Engineer: The target is a glyoxalase/bleomycin resistance protein/dioxygenase superfamily protein from Burkholderiales: MQTKINWFEIPSNDFARATRFYETLFDTTLRIEGATADLMQMAIFTSPDGDTCGCITHSEHQKPSSNGTMVYLDAGASIDTVIQRITPAGGKVYVPKTQLPDDIGYMAHFVDTEGNLIGLHAMH

The starting nanobody, numbered sequentially, is: QVQLQESGGGLVQPGGSLRLSCAASGSDFDDYAFGWYRQPPGKQREWVATIIPGGRTYYADSVKGRFAISRDNAKNTVYLQMNDLKPEDTAVYYCNAVTPEDESWGQGTQVTVSS

Co-folded model of the target and the binder:
Amino acid sequence: MQTKINWFEIPSNDFARATRFYETLFDTTLRIEGATADLMQMAIFTSPDGDTCGCITHSEHQKPSSNGTMVYLDAGASIDTVIQRITPAGGKVYVPKTQLPDDIGYMAHFVDTEGNLIGLHAMH
Amino acid sequence: QVQLQESGGGLVQPGGSLRLSCAASGSDFDDYAFGWYRQPPGKQREWVATIIPGGRTYYADSVKGRFAISRDNAKNTVYLQMNDLKPEDTAVYYCNAVTPEDESWGQGTQVTVSS
Repeated sequence: MQTKINWFEIPSNDFARATRFYETLFDTTLRIEGATADLMQMAIFTSPDGDTCGCITHSEHQKPSSNGTMVYLDAGASIDTVIQRITPAGGKVYVPKTQLPDDIGYMAHFVDTEGNLIGLHAMH
Repeated sequence: QVQLQESGGGLVQPGGSLRLSCAASGSDFDDYAFGWYRQPPGKQREWVATIIPGGRTYYADSVKGRFAISRDNAKNTVYLQMNDLKPEDTAVYYCNAVTPEDESWGQGTQVTVSS
């Protein structure tokens, strides 16, 4: 049996602000689910193939935090491209671009507009 | 809010060592990630090292194996031990402190590596 991540959720206090931040970071559009009147809103990360892996949420049950499980998002072809967008988009670089050992690529940590601590990874 | 003051810079010969200190005052020291950055003459500021809460450390490739960042939570102080110094290490070194809510910078301390 293969272990993989089926779904992740990044909570937000300001759903629109968080959605704009991640759309800017990844130069993409997130798929919005849930009307403003709903108890839960989601902005879903989608691939061109329609696959989904997780979302930005706004709900009463999950609040932004810098503690606990850290999700590393795929920065694609160049981690530098995503890192350079963090501060202009309103986030903070927490650990800058770091080369990982054994040729497993590069990582960084950032704080998003909501206060979540999030990782990035790419091979370049 | 945390306020940061660097010290320990100076003139040193190639191959020498220096230890920089960053004294932090104000809010909860233990909650901050601390970093050292440097600005070489005529160049942009570049990252050197980071130590996060709990003590895990990260380094730029150019200093791995030569520099060591550490923190002393009892003294509210962060250190950068710099060994095997090279002329390209010449820069103003800045201490930085980050939490999800806050970011602060020190004023900088000059390190000059020259014969």

Analyst: All structures and binding effects discussed here are computed, not measured.

Engineer: The first variant combines D30E and P100A. In the binder's CDR1, D30 has no stable contact, while P100 in CDR3 rests against target V111 and hydrogen-bonds through its backbone to target K92. What do these edits do to binding?

Analyst: They enhance predicted binding, and the variant becomes the incumbent. A100 keeps the hydrogen bond and now meets target G115, while binder V98 gains contact with K92. E30 still has no stable partner. Replacing proline may let the loop settle, but neither edit is tested alone.

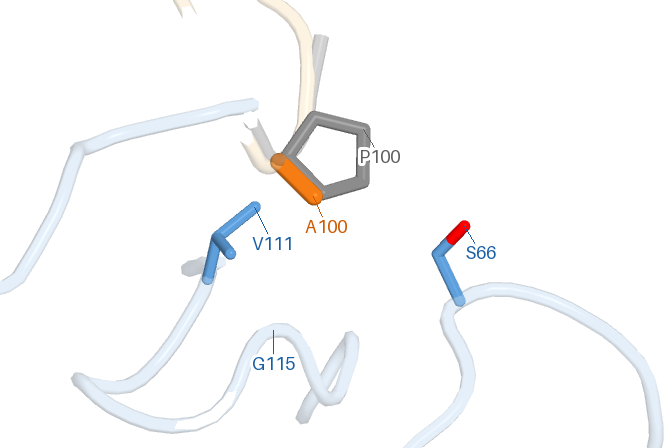
P100A near target S66, V111 and G115, with the old side chain gray, the new one orange and target residues blue. The close-ups each come from a single predicted structure, whose polar contacts are dashed; only those that persist from model to model count as bonds in the text.

Engineer: Suppose CDR3 carries V98Y, T99Y and A100F. V98 lies against target K92 and Y94, T99 grazes K92, and A100 holds that backbone bond. Would this be a poorer binder?

Analyst: Yes, far poorer in the prediction, with no reliable pose. Three consecutive aromatic rings may be too bulky here.

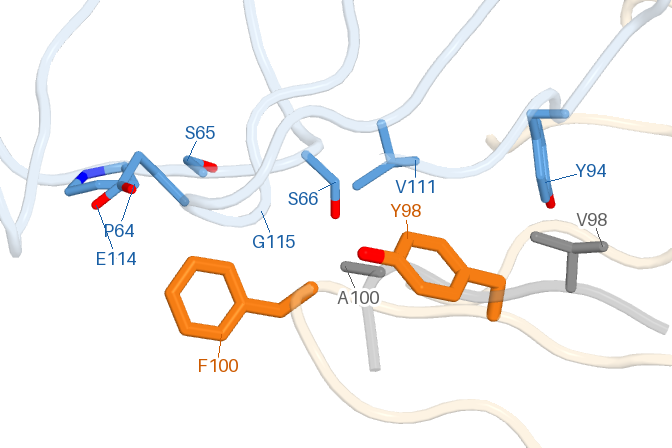
A100F and V98Y with target residues including Y94, V111 and G115.

Engineer: Should T99N alone, at that light contact with target K92, bind worse than the incumbent?

Analyst: No, it is predicted to bind better and is carried forward. N99 only brushes target K92 and V111, so the contacts hardly explain the gain.

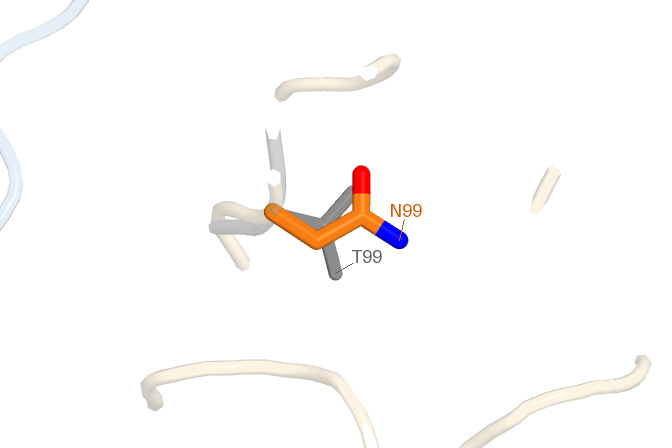
T99N, with no target residue close enough to be drawn.

Engineer: P53 in CDR2 just reaches target Y94. Is binding preserved, improved or reduced following P53N?

Analyst: Reduced, by prediction. Asparagine makes the same faint contact, but binder A100 loses target G115. Proline's rigidity may help shape CDR2.

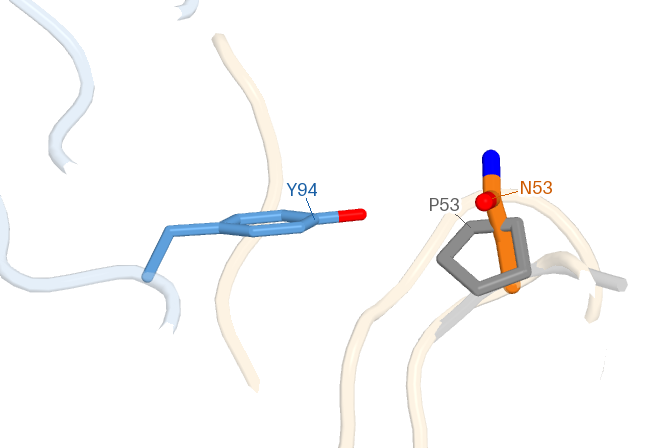
P53N beside target Y94.

Engineer: Also in CDR2, T50 skims target Y94, V95 and P96, and Y58 leans on V95. How do T50W and Y58S alter recognition?

Analyst: Predicted recognition worsens sharply, and no pose is convincing. Tryptophan could crowd the target strand, while serine removes a ring that covered V95. Either might be responsible.

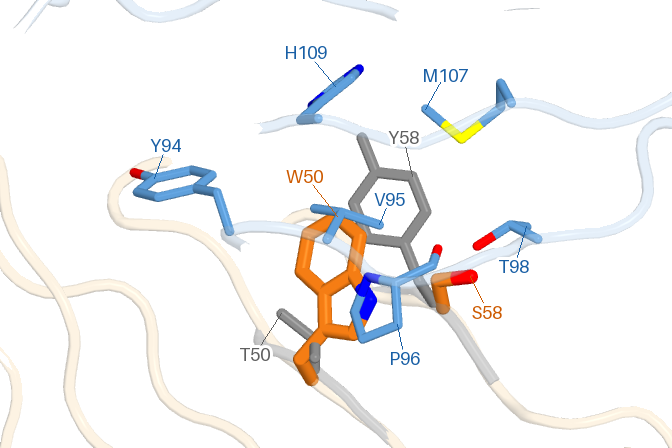
T50W and Y58S laid onto the earlier design's pose, near target Y94, V95, P96 and M107.

Engineer: Explain the effect of V98T with E101L. In CDR3, V98 contacts target K92 and Y94, and E101 is marginally in touch with K92.

Analyst: They greatly impair modelled binding, although both positions keep their partners and binder Y58 gains target T98. Threonine puts a hydroxyl into a hydrophobic contact, and leucine removes a negative charge near a lysine. Both are plausible costs.

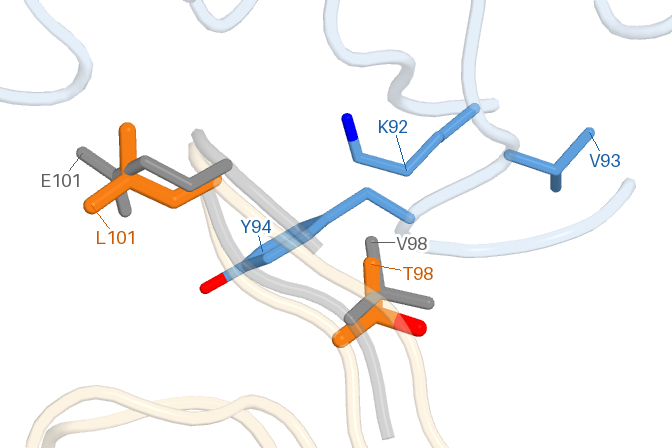
V98T and E101L with target K92, V93 and Y94.

Engineer: I52 in CDR2 sits against target Y94. Would I52L make the binder poorer?

Analyst: Yes, much poorer, as computed. Leucine still meets Y94, binder W47 and T50 gain target V95, and T50 hydrogen-bonds to the Y94 backbone, while binder A100 loses target G115. Leucine's different branching may fit badly, but the contacts give no clear cause.

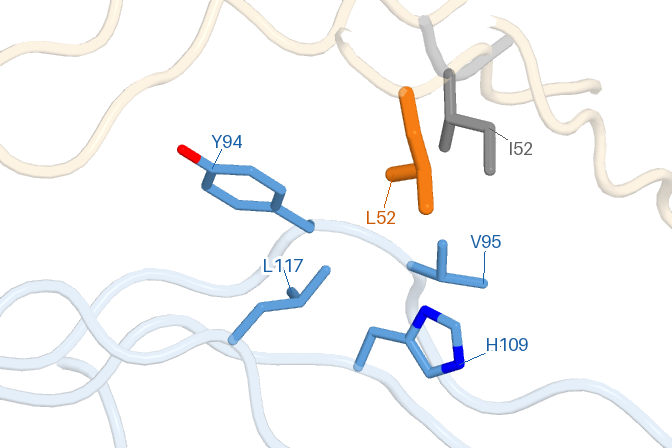
I52L with target Y94, V95, H109 and L117.

Engineer: Should V98E, replacing the valine against target K92 and Y94, bind worse than the incumbent?

Analyst: Yes, it is expected to be far worse, and it has no dependable pose. Despite the nearby lysine, the site probably suits a compact nonpolar group better than a charge.

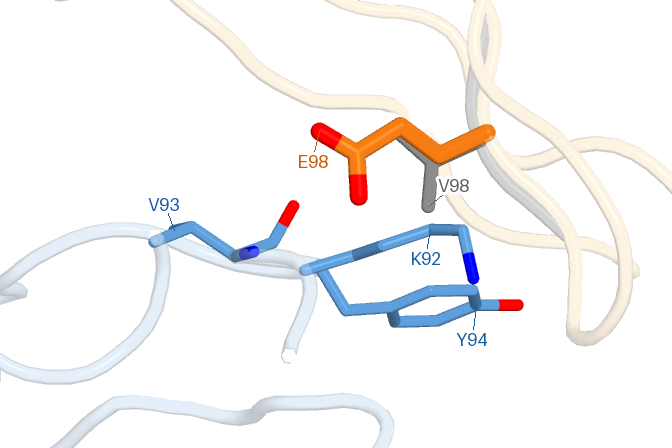
V98E laid onto the earlier design's pose, beside target K92, V93 and Y94.

Engineer: With V98M at the same contact, is binding preserved, improved or reduced?

Analyst: Greatly reduced in the model. Methionine contacts target V93 and Y94 and makes a backbone hydrogen bond to Y94, but leaves K92. Hydrophobicity alone seems insufficient, so valine's short, branched shape probably matters.

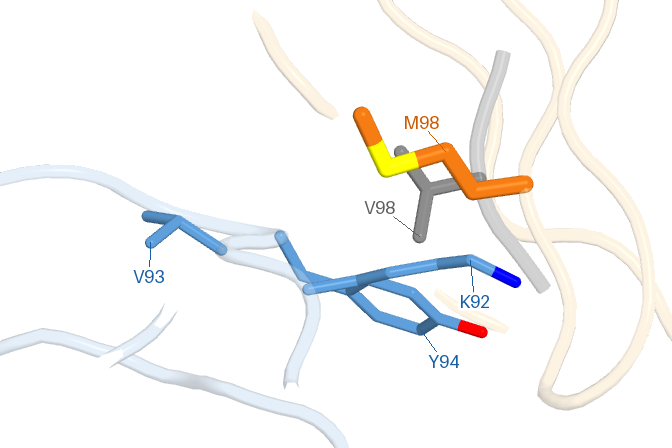
V98M beside target K92, V93 and Y94.

Engineer: N99 brushes target K92 and V111. How does N99R alter recognition?

Analyst: Predicted recognition is about unchanged, so the incumbent stays. Arginine touches both just as lightly. Binder T50 gains packing and a hydrogen bond with target Y94, and binder W47 gains target V95. Meanwhile binder V98 and A100 lose target Y94 and G115, respectively. These shifts may cancel.

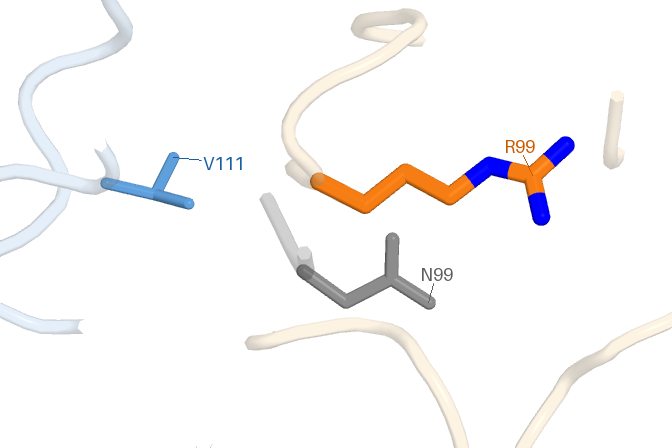
N99R near target V111.

Engineer: What does N99R do together with I52A and Y58H? In the incumbent, I52 lies on target Y94, Y58 lies on target V95, and N99 has only its glancing contacts.

Analyst: The combination enhances predicted binding and becomes the incumbent. A52 only grazes Y94, H58 keeps V95, and R99 stays peripheral. Binder T50 packs against Y94 and hydrogen-bonds to its backbone, binder W47 gains V95, and binder A100 loses target G115. Since N99R alone is neutral, the smaller CDR2 side chains may ease the fit, though their separate contributions are unknown.

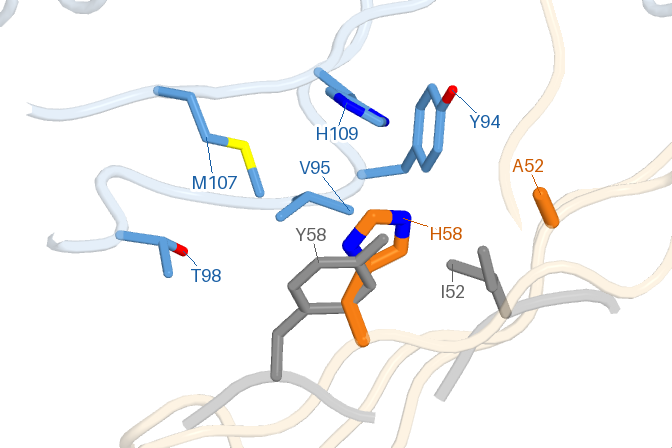
Y58H and I52A with target Y94, V95, T98, M107 and H109.

Engineer: Suppose A33Q and T50S are present. A33 in CDR1 contacts target Y94, while T50 touches target Y94 and V95 and makes that hydrogen bond. Would binding be poorer?

Analyst: Yes, the prediction is far poorer, without a trustworthy pose. Glutamine may crowd Y94, and serine keeps the hydroxyl but lacks threonine's methyl for packing.

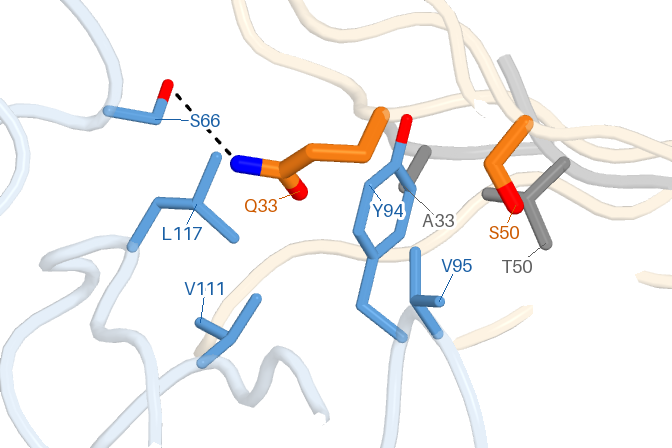
A33Q and T50S with target residues including Y94 and V95.

Engineer: R99 skims target K92 and V111. Should we expect R99Q to bind worse?

Analyst: Yes, it is predicted to be worse. Glutamine makes the same slight contacts, which leaves the preference for arginine unexplained.

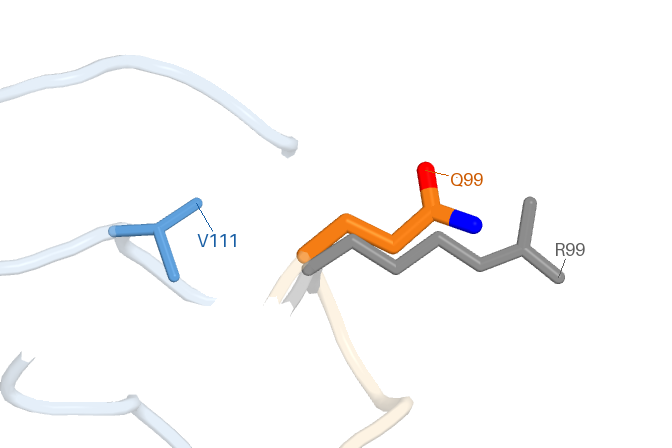
R99Q near target V111.

Engineer: A100 hydrogen-bonds through its backbone to target K92. Is binding preserved, improved or reduced by A100L?

Analyst: Computed binding is strongly reduced. Leucine reaches target V111 and T113, and binder W47 gains target T98, but the hydrogen bond disappears. Binder E103 also loses K92, and binder P53 loses target S66. The larger side chain probably displaces CDR3.

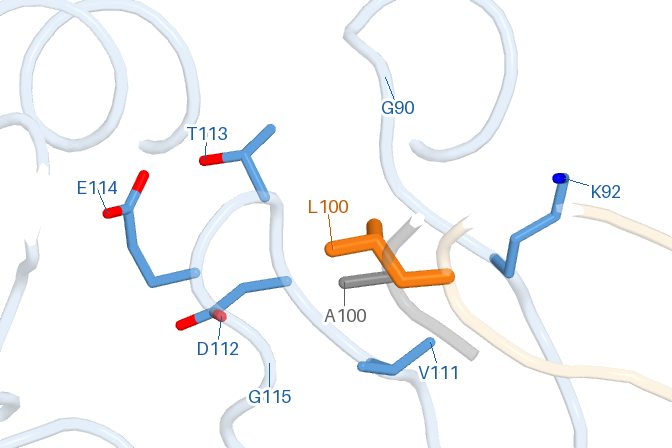
A100L with target residues including K92, V111 and T113.

Engineer: How do D28G, R56I and A100P alter recognition? D28 in CDR1 has no lasting contact, R56 in CDR2 grazes target M70, Y72 and H109, and A100 bonds to target K92.

Analyst: Predicted recognition is much worse, with no credible pose. Proline at 100 makes the K92 bond in the starting design, so it is not an obvious sole cause. Glycine's flexibility or the loss of arginine could also contribute.

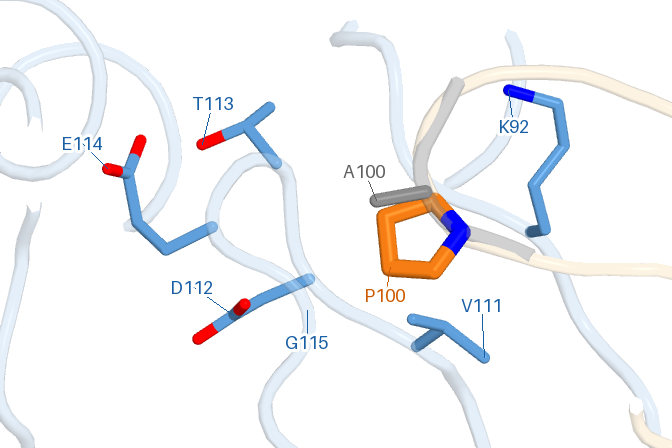
A100P laid onto the earlier design's pose, near target K92, V111 and T113.

Engineer: Explain what P53E, R99H and E103D do. P53 now rests on target S66 and L117, R99 brushes target K92 and V111, and E103 in CDR3 lies against K92.

Analyst: They severely impair predicted binding, and the pose changes. E53 hydrogen-bonds to target Y94, H99 packs against it, and D103 has no stable contact. Aspartate may be too short to reach K92, though the altered pose obscures individual effects.

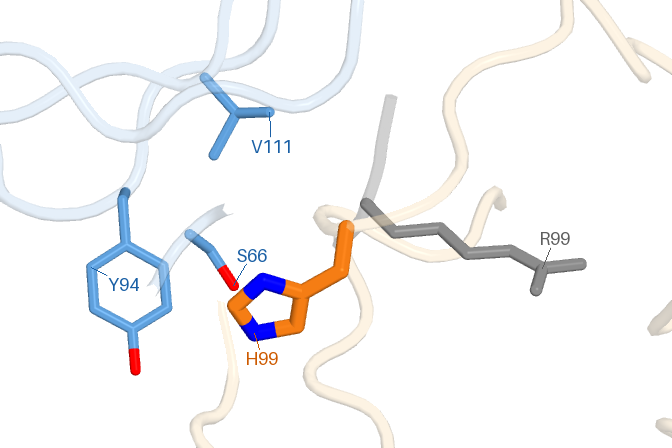
R99H with target S66, Y94 and V111.

Engineer: Suppose we have R56K, E101G and E103M. R56 lightly touches target M70, Y72 and H109, E101 grazes target K92, and E103 packs against it. Is that a poorer binder?

Analyst: Yes, far poorer as modelled, and no pose is reliable. Removing two acids near K92 may cost electrostatic attraction, although R56K cannot be cleared.

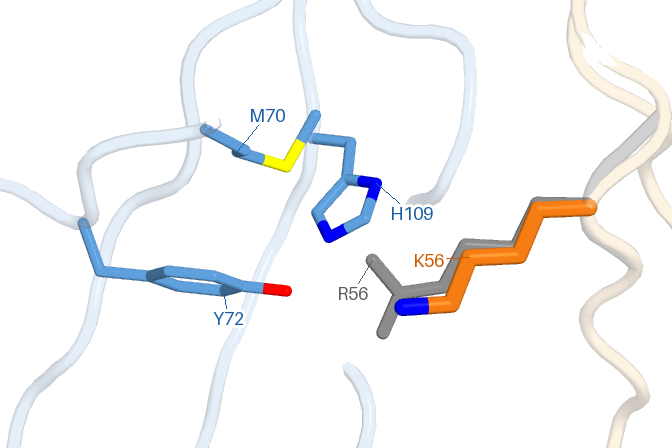
R56K laid onto the earlier design's pose, near target M70, Y72 and H109.

Engineer: Should P53S, E101Y and E103Y bind worse than the incumbent? They replace the proline on target S66 and L117 and the two glutamates beside target K92.

Analyst: Yes, much worse by prediction, again without a convincing pose. The lysine loses its acidic neighbours, and CDR2 may lose rigidity, but these effects cannot be separated.

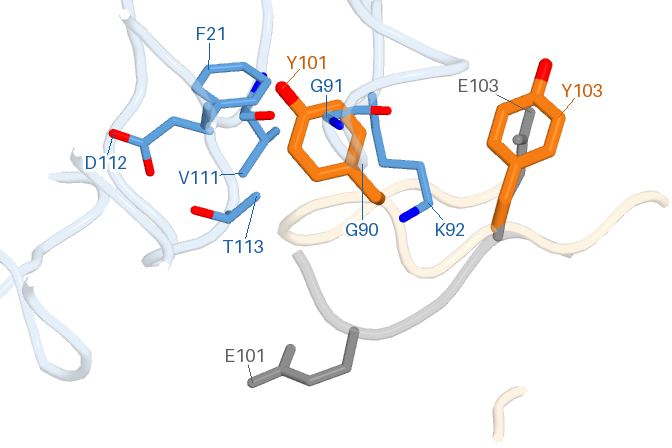
E103Y and E101Y laid onto the earlier design's pose, near target K92, V111 and T113.

Engineer: A52 just reaches target Y94, and H58 sits on target V95. Is binding preserved, improved or reduced with A52V and H58Y?

Analyst: Predicted binding is reduced. Valine packs against target Y94 and L117. Tyrosine contacts target V95, M107 and H109 and hydrogen-bonds to H109. However, binder P53 loses L117, so the extra bulk may disturb how CDR2 sits despite adding contacts.

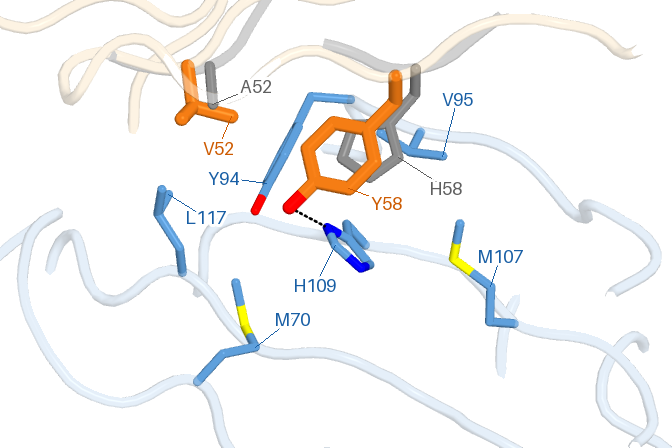
H58Y and A52V with target residues including Y94, V95, H109 and L117.

Engineer: Which design is best overall?

Analyst: The one carrying D30E, I52A, Y58H, T99R and P100A. It is predicted to bind far better than the start, with a confidently modelled interface: QVQLQESGGGLVQPGGSLRLSCAASGSDFEDYAFGWYRQPPGKQREWVATIAPGGRTHYADSVKGRFAISRDNAKNTVYLQMNDLKPEDTAVYYCNAVRAEDESWGQGTQVTVSS

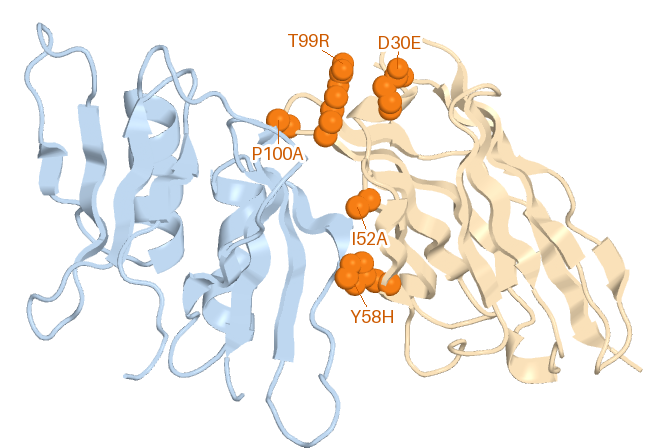
The whole final complex, with the target pale blue, the binder pale orange and side chains that differ from the start as orange spheres.

Engineer: What does this target want from a binder?

Analyst: The predictions favor a close fit around target Y94, V95 and P96. Binder A33 meets Y94, framework W47 covers V95 and P96, and T50 supplies both packing and a hydrogen bond to the Y94 backbone. A small A52 paired with H58 is preferred to the bulkier pairs tried, and a rigid P53 rests on target S66 and L117.

At target K92, they favor a small binder residue at 100 that keeps the backbone hydrogen bond, with glutamates at 101 and 103, though those acids are changed only alongside other edits. Binder position 98 does best with valine, and 99 with asparagine or arginine.

They argue against bulk at 100, a longer or charged side chain at 98, and stripping the acids from CDR3. Extra contacts alone are a poor guide, since several variants gain them while losing predicted binding.